Q: The target is a BON domain-containing protein from Cyanophyceae, possibly a single domain of it: MTYSLLNTIPPERIGLNGEYDHSGLAKRVSQAFQAHFSIQDLEGLRVKQRGKVVILMGNVRSSELLNQLKTIALGIEGAINVETYGIRFR

The starting binder is a nanobody: QVQLQESGGGLVQAGGSLRLSCAASGNISSIFLMGWYRQAPGKERELVASIFRSGKTLYADSVKGRFTISRDNAKNTVYLQMNSLKPEDTAVYYCAALKLGPKGNSASDPGLWDYWGQGTQVTVSS

Backbone model:
């Protein structure tokens, strides 16, 4: 099927190049983080998704940085919520 | 570079309405997030409302149900419709924008927002 206007990709499954990607939301969130923050700020941070929920895990240096990360993640198309239970401040 | 110009401020009686505008110009193609902040005398600047490129909106609890943020993409303008105004809403209102992408030579400002407007005064009399 070369044309399928009825088979649109769900927003959370849109990959970096517009293709279907099961982890598309998480990858687009990671791309936005890399565009905005330094490598040092992102060291030890992992981005996952569970459907439309972005999951941030690992190390973040401060609550201020975490709030900025959550704000950006929430604005990525397909995200409805951001979970941070797996974050440690280091 | 992005330039932000606020307009629409002024004096209004309590219970009244105002609509603020923030026109963006310059290199605006990758603006990710725009928002309104306000600062009353002697207080810290606080977030009022923001709108993502996706159209998703966020509001401070103090303005929910009274203020509405919206965007006109053709005019590159974000609006803040302020209804049921109270004296406590008196402040200078600032437009801000975040652009995703390279931050130039260095990121000297550790905050979220890359660009700020000059501000527009809103005064609500009782």
């Amino acid at each position: 099927m070369t044309y399928s206007l009825l088979n649109t990709i769900p927003p959370e499954r849109i990959g970096l190049n517009g293709e279907y990607d099961h982890s598309g939301l998480a990858k687009r969130v990671s791309q936005a983080f890399q565009a905005h923050f330094s490598i040092q700020d992102l060291e030890g941070l992992r981005v996952k998704q569970r459907g439309k929920v972005v999951i941030l895990m690992g190390n973040v240096r401060s609550s201020e940085l975490l709030n900025q990360l959550k704000t950006i993640a929430l604005g990525i198309e397909g995200a409805i919520n951001v979970e941070t239970y797996g974050i440690r401040f280091r | 570079q992005v330039q932000l110009q606020e307009s629409g401020g002024g004096l209004v009686q309590a219970g009244g309405s105002l609509r603020l505008s923030c026109a963006a110009s310059g290199n605006i193609s990758s603006i990710f997030l725009m928002g309104w902040y306000r600062q009353a005398p002697g207080k810290e600047r606080e977030l009022v409302a923001s709108i993502f490129r996706s159209g998703k909106t966020l509001y401070a609890d103090s303005v929910k149900g009274r203020f509405t943020i919206s965007r006109d993409n053709a005019k590159n303008t974000v609006y803040l419709q302020m209804n049921s105004l109270k004296p406590e809403d008196t402040a200078v209102y600032y437009c801000a924008a975040l652009k995703l992408g390279p931050k130039g030579n260095s990121a000297s400002d550790p905050g979220l927002w890359d660009y700020w407007g000059q501000g527009t005064q809103v005064t609500v009399s009782s």

How does it sit?

A: It lies mainly against a target helix. Binder F32 in CDR1 rests on target I72, G75 and I76. In CDR2, F52 covers target T71 and G75, L58 meets target L74, and K56 hydrogen-bonds to the target backbone. CDR3 reaches target H36, Q68, T71 and I72. Numbering is sequential along each chain, not an antibody scheme. All structures and binding outcomes here are predicted rather than measured.

Q: Round one is L100Y, at a CDR3 leucine touching target H36. Briefly, what happens to binding?

A: The mutation impairs predicted binding, and no reliable pose emerges. Tyrosine may be too bulky or polar here. The starting design remains the reference, the best so far, on which each mutation is made.

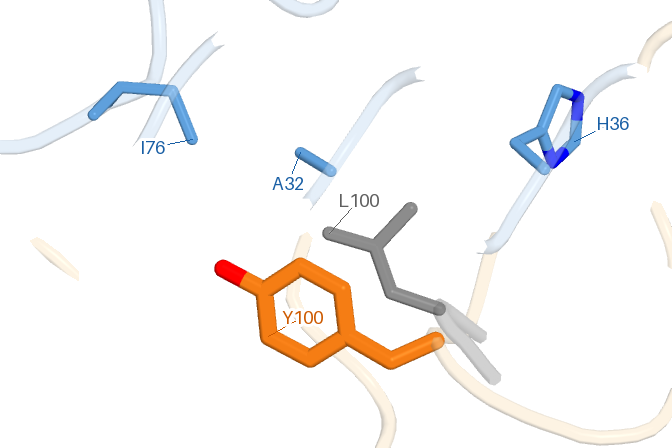
L100Y overlaid on the reference pose, with the old side chain gray, the new one orange, and target A32, H36 and I76 blue. These views use one predicted model apiece and draw its polar contacts as dashes; only those that persist from model to model count as bonds in the text.

Q: CDR3's L112 lies against target Q68, T71 and I72. Verdict on L112M?

A: Detrimental in the prediction, with placement uncertain. Flexible methionine may fill this spot less snugly than leucine.

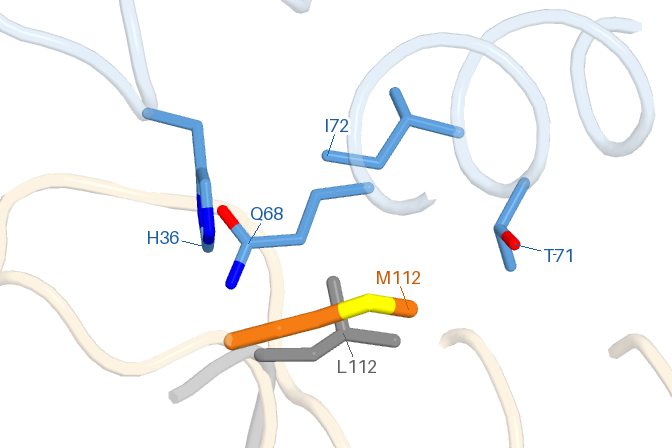
L112M beside target H36, Q68, T71 and I72.

Q: P110 in CDR3 has no consistent target contact. Is binding lost with P110E?

A: No, predicted binding improves, and P110E joins the reference. Glutamate makes no consistent contact either, but target I72 gains binder L100 as a partner and loses binder L112. Removing proline's constraint may let the loop settle differently.

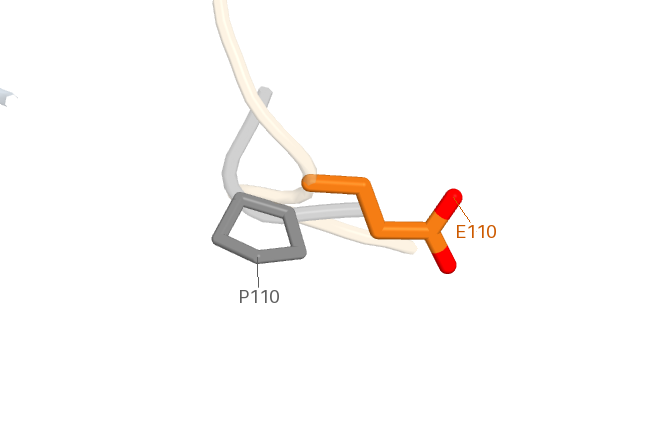
P110E, with the earlier binder overlaid on the new pose and no target residue close enough to draw.

Q: Binder L112 now rests on target Q68 and T71. Does binding rise after L112I?

A: No, it is predicted to fall sharply, with no dependable pose. Isoleucine is equally large but branches nearer the backbone, so shape probably matters.

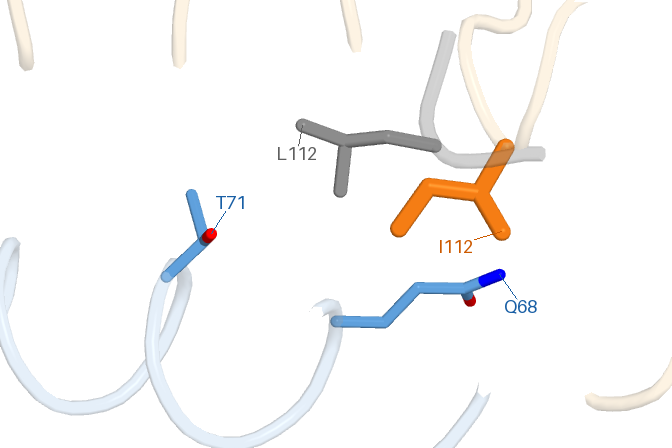
L112I overlaid on the reference pose, by target Q68 and T71.

Q: L58 in CDR2 leans on target L74. What does L58W do to binding?

A: It greatly impairs modelled binding and leaves the pose unresolved. Tryptophan's large ring may crowd a compact leucine-to-leucine contact.

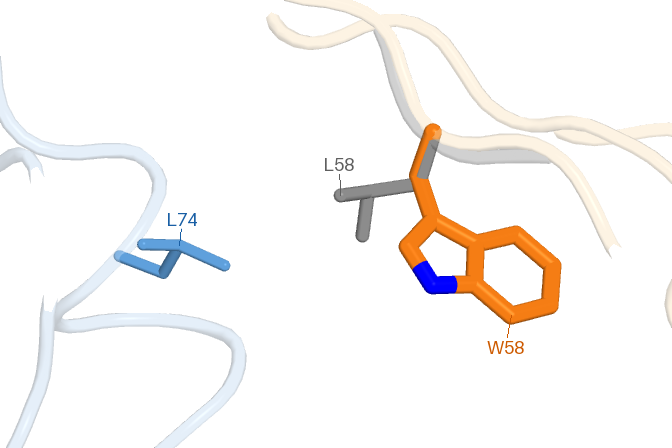
L58W overlaid on the reference pose, by target L74.

Q: CDR1's L33 only grazes target T71. Verdict on L33T?

A: Strongly detrimental, as computed, with no trustworthy placement. So faint a contact hardly explains that; leucine may instead support the binder's own loops.

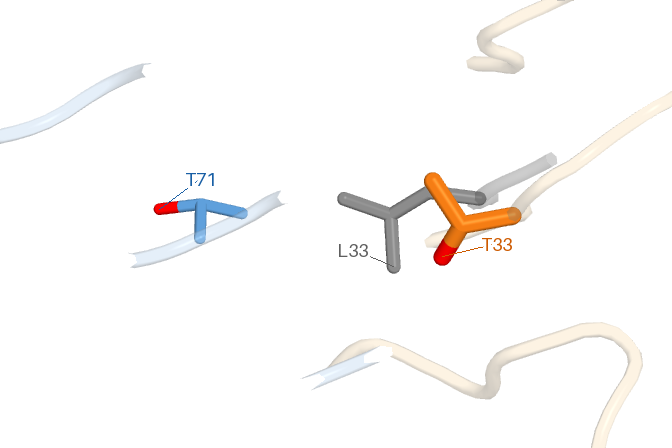
L33T beside target T71.

Q: K56 in CDR2 touches target L74 and hydrogen-bonds to the backbone of target A79. Is binding lost with K56S?

A: Yes, predicted binding declines steeply, and the pose is uncertain. Serine is probably too short to supply either contact.

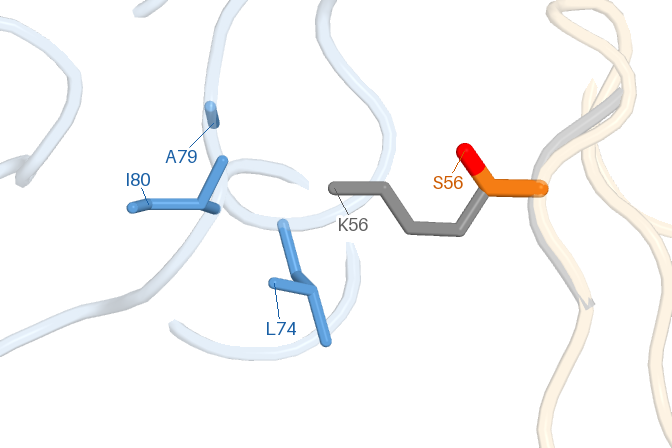
K56S overlaid on the reference pose, by target L74, A79 and I80.

Q: L112G removes the binder side chain resting on target Q68 and T71. Does binding rise?

A: No, computed binding falls heavily, without a clear pose. Glycine offers no side chain to bury and may also loosen CDR3.

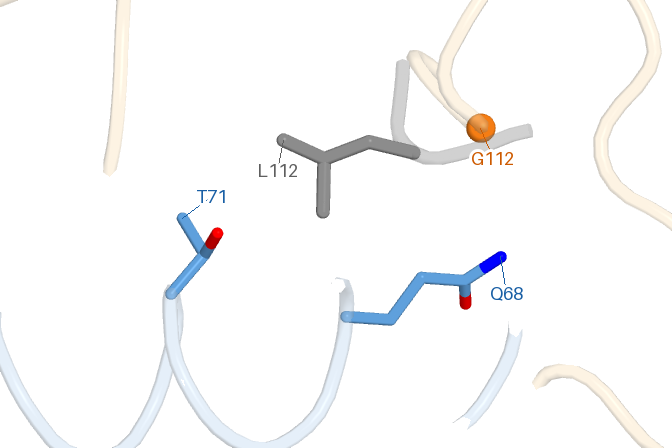
L112G overlaid on the reference pose, by target Q68 and T71.

Q: CDR3's D109 brushes target E64. Briefly, D109S and binding?

A: Essentially no predicted effect, so the reference keeps aspartate. Serine finds no lasting contact, and the charge seems to matter little in this design.

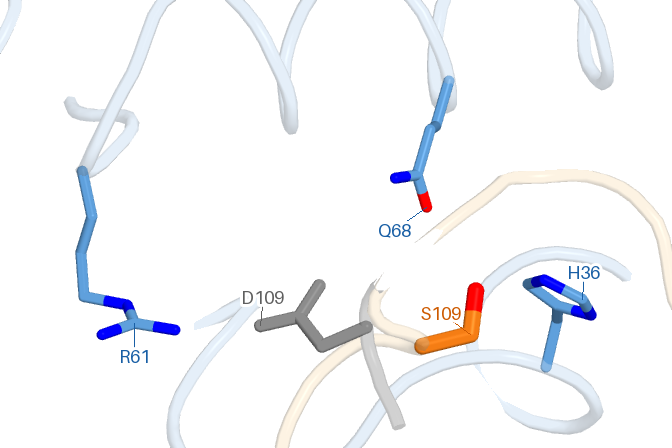
D109S with target H36, R61 and Q68.

Q: F32 in CDR1 covers target I72, G75 and I76. Verdict on F32I?

A: Highly detrimental to expected binding, with no reliable placement. Target G75 lacks a side chain, probably leaving a flat patch that a ring covers better than isoleucine can.

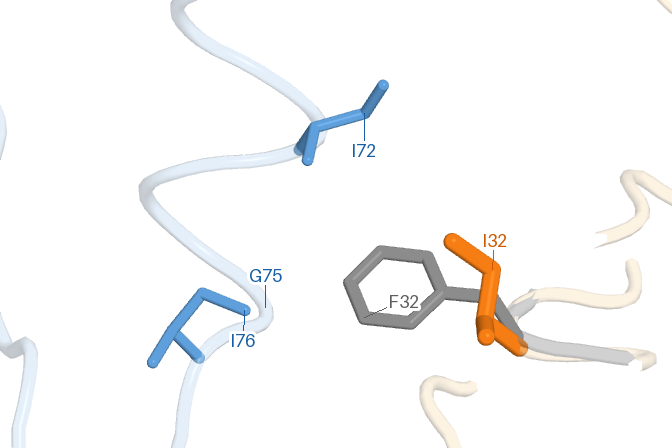
F32I overlaid on the reference pose, by target I72, G75 and I76.

Q: CDR2's S54 just reaches target G75. Is binding lost with S54E?

A: Yes, modelled binding drops sharply, and no pose is convincing. A longer, charged side chain may sit poorly near the target's backbone oxygens.

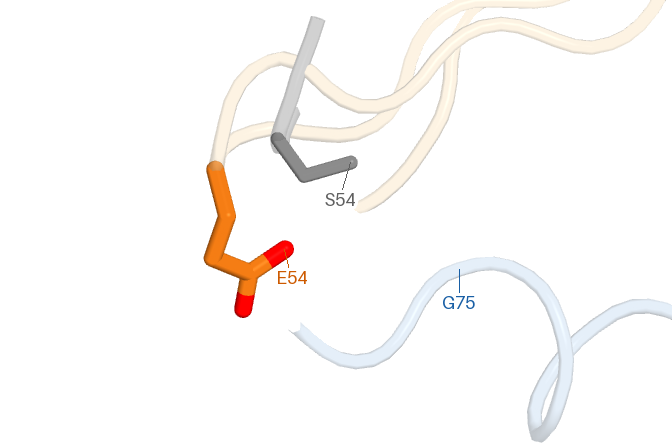
S54E beside target G75.

Q: Binder L100 contacts target H36 and I72 in the reference. Does binding rise after L100H?

A: No, the prediction is a large fall, with placement unclear. Together with the tyrosine result, this suggests that polar rings suit the spot less well than an aliphatic chain.

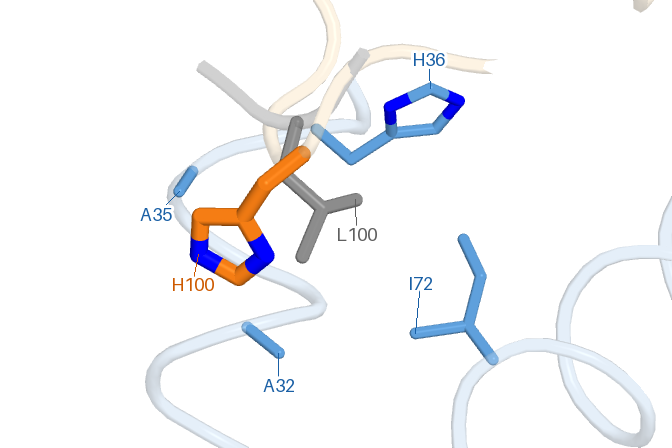
L100H overlaid on the reference pose, by target A32, A35, H36 and I72.

Q: G111 in CDR3 skims target E64 and Q68. How does G111L affect binding?

A: It severely impairs predicted binding, leaving no dependable pose. The loop may need glycine's small size or its unusual backbone angles.

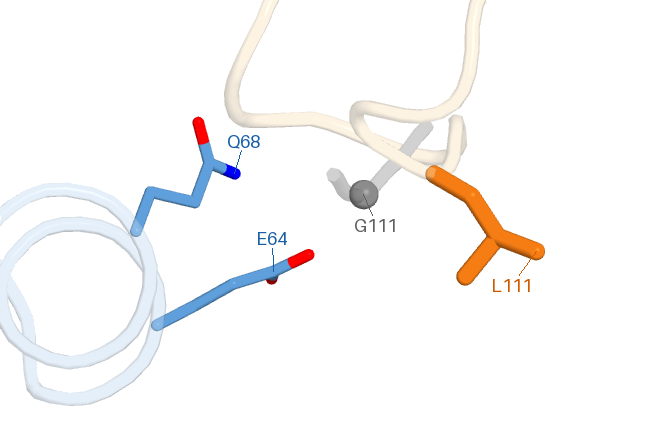
G111L overlaid on the reference pose, by target E64 and Q68.

Q: CDR2's F52 spreads over target T71, L74 and G75. Verdict on F52N?

A: Very detrimental in the prediction, and the pose is unresolved. Small, polar asparagine probably cannot replace the ring's broad hydrophobic cover.

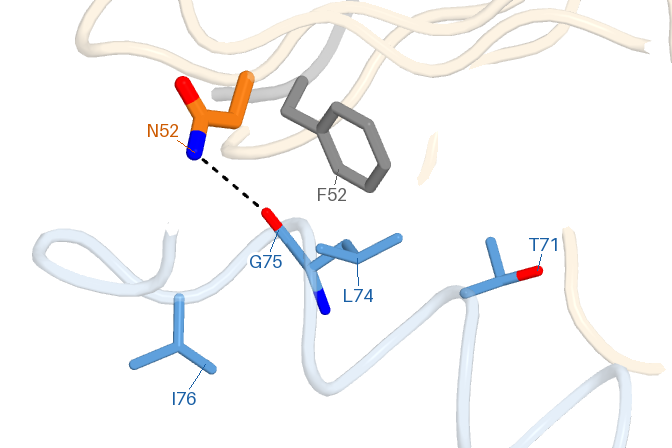
F52N with target T71, L74, G75 and I76.

Q: L112A shortens the binder leucine against target Q68 and T71. Is binding lost?

A: Yes, computed binding declines greatly, with no secure placement. Since methionine, isoleucine and glycine also fare worse, both leucine's reach and its shape seem to count.

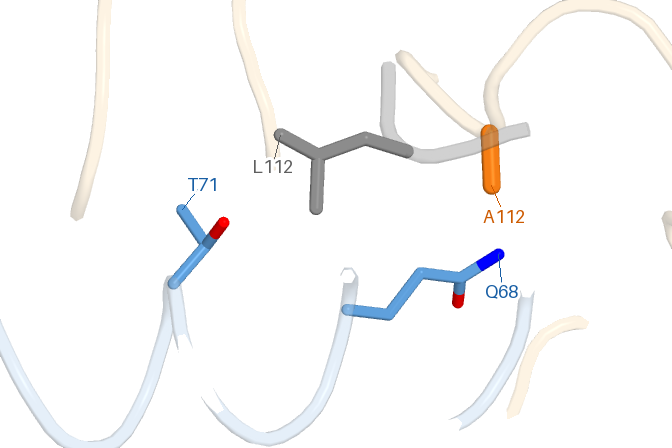
L112A overlaid on the reference pose, by target Q68 and T71.

Q: I31 in CDR1 makes no persistent target contact. Does binding rise after I31L?

A: Yes, it is predicted to rise, and I31L joins P110E in the reference. Leucine makes no persistent contact either, so the contacts do not explain the gain.

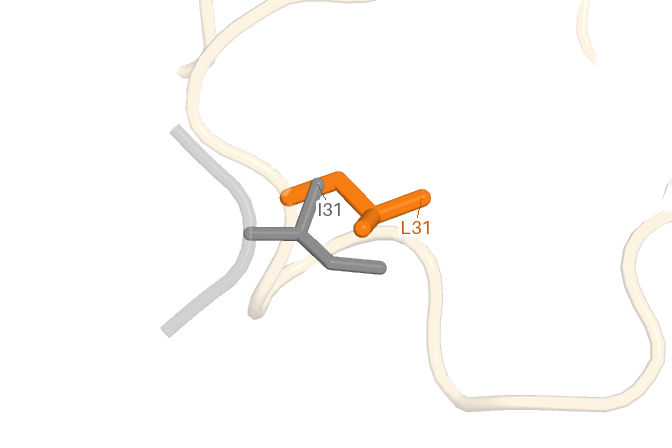
I31L, with no target residue near enough to draw.

Q: CDR3's P102 lightly touches target A35 and H36. Briefly, P102V and binding?

A: It improves predicted binding and enters the reference. The backbone of V102 hydrogen-bonds to target H36. Binder K103 gains hydrogen bonds to the backbone of target Q34 and F37, and binder G104 bonds backbone to backbone with target H36. In exchange, binder L100 leaves target H36, and target R61 loses a hydrogen bond from binder S108 and a salt bridge with binder D109. Replacing proline frees the backbone and restores an amide hydrogen, which probably helps this stretch align with the end of the target helix.

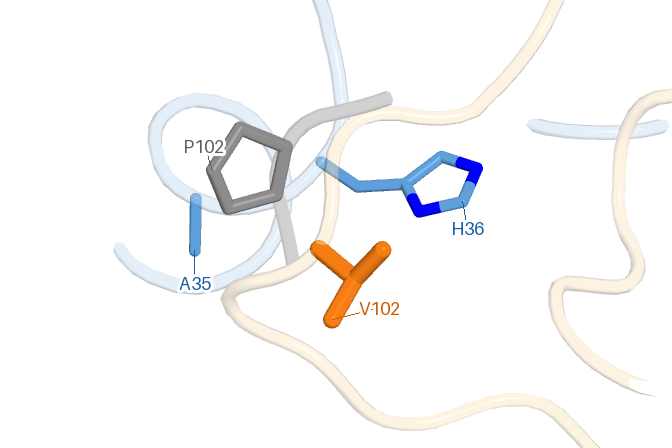
P102V beside target A35 and H36.

Q: Binder K56 now hydrogen-bonds to the backbone of target L74 and A79 while resting against that leucine. Verdict on K56R?

A: Neutral, as predicted, so lysine stays. Arginine keeps the bond to target A79 but trades target L74 for I80, touching it and bonding to its backbone. Binder L98 also picks up target H36. Either long, basic side chain can apparently reach this backbone, where serine likely cannot.

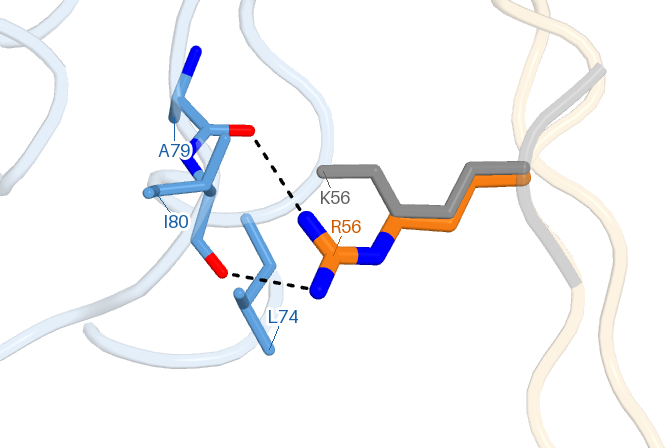
K56R with target L74, A79 and I80.

Q: Which design is best overall?

A: The one carrying I31L/P102V/P110E: QVQLQESGGGLVQAGGSLRLSCAASGNISSLFLMGWYRQAPGKERELVASIFRSGKTLYADSVKGRFTISRDNAKNTVYLQMNSLKPEDTAVYYCAALKLGVKGNSASDEGLWDYWGQGTQVTVSS

Its predicted binding is far better than the starting design's, although the modelled interface is only moderately confident.

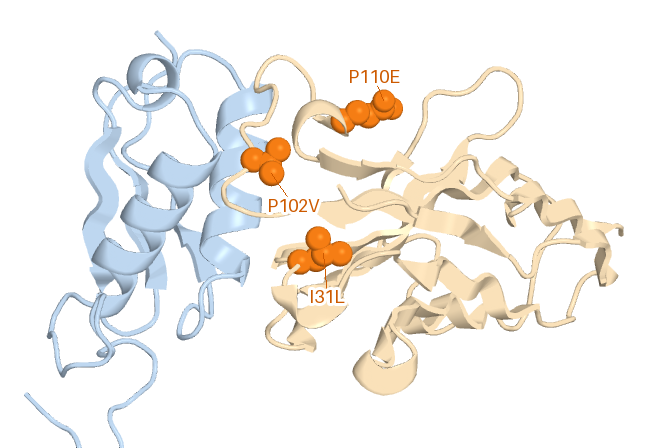
The whole final complex, with the target pale blue, the binder pale orange, and side chains that differ from the start as orange spheres.

Q: What does this target want from a binder?

A: The predictions favor closely fitted hydrophobic cover over target T71 to I76: aromatic rings at binder F32 and F52, and leucines at 58, 100 and 112. Binder L98 also touches this patch but is never varied. At the edge, binder position 56 is best served by a long hydrogen-bond donor, lysine or arginine.

They also favor a CDR3 whose residues 102 to 104 hydrogen-bond around target H36, with valine at 102 and glutamate at 110 in place of prolines. In the final model, the backbones of binder N105 and S108 bond to target Q68, while binder S106 bonds to target D41 and touches target L65, though no round tests these positions.

The changes to avoid, by these predictions, are shrinking or reshaping the hydrophobic contacts, putting rings at binder 58 or 100, and shortening 56. Light contact does not make a position safe to change: binder L33, S54 and G111 each fare far better than the replacement tried, and leucine is favored at binder 31 without any steady contact at all.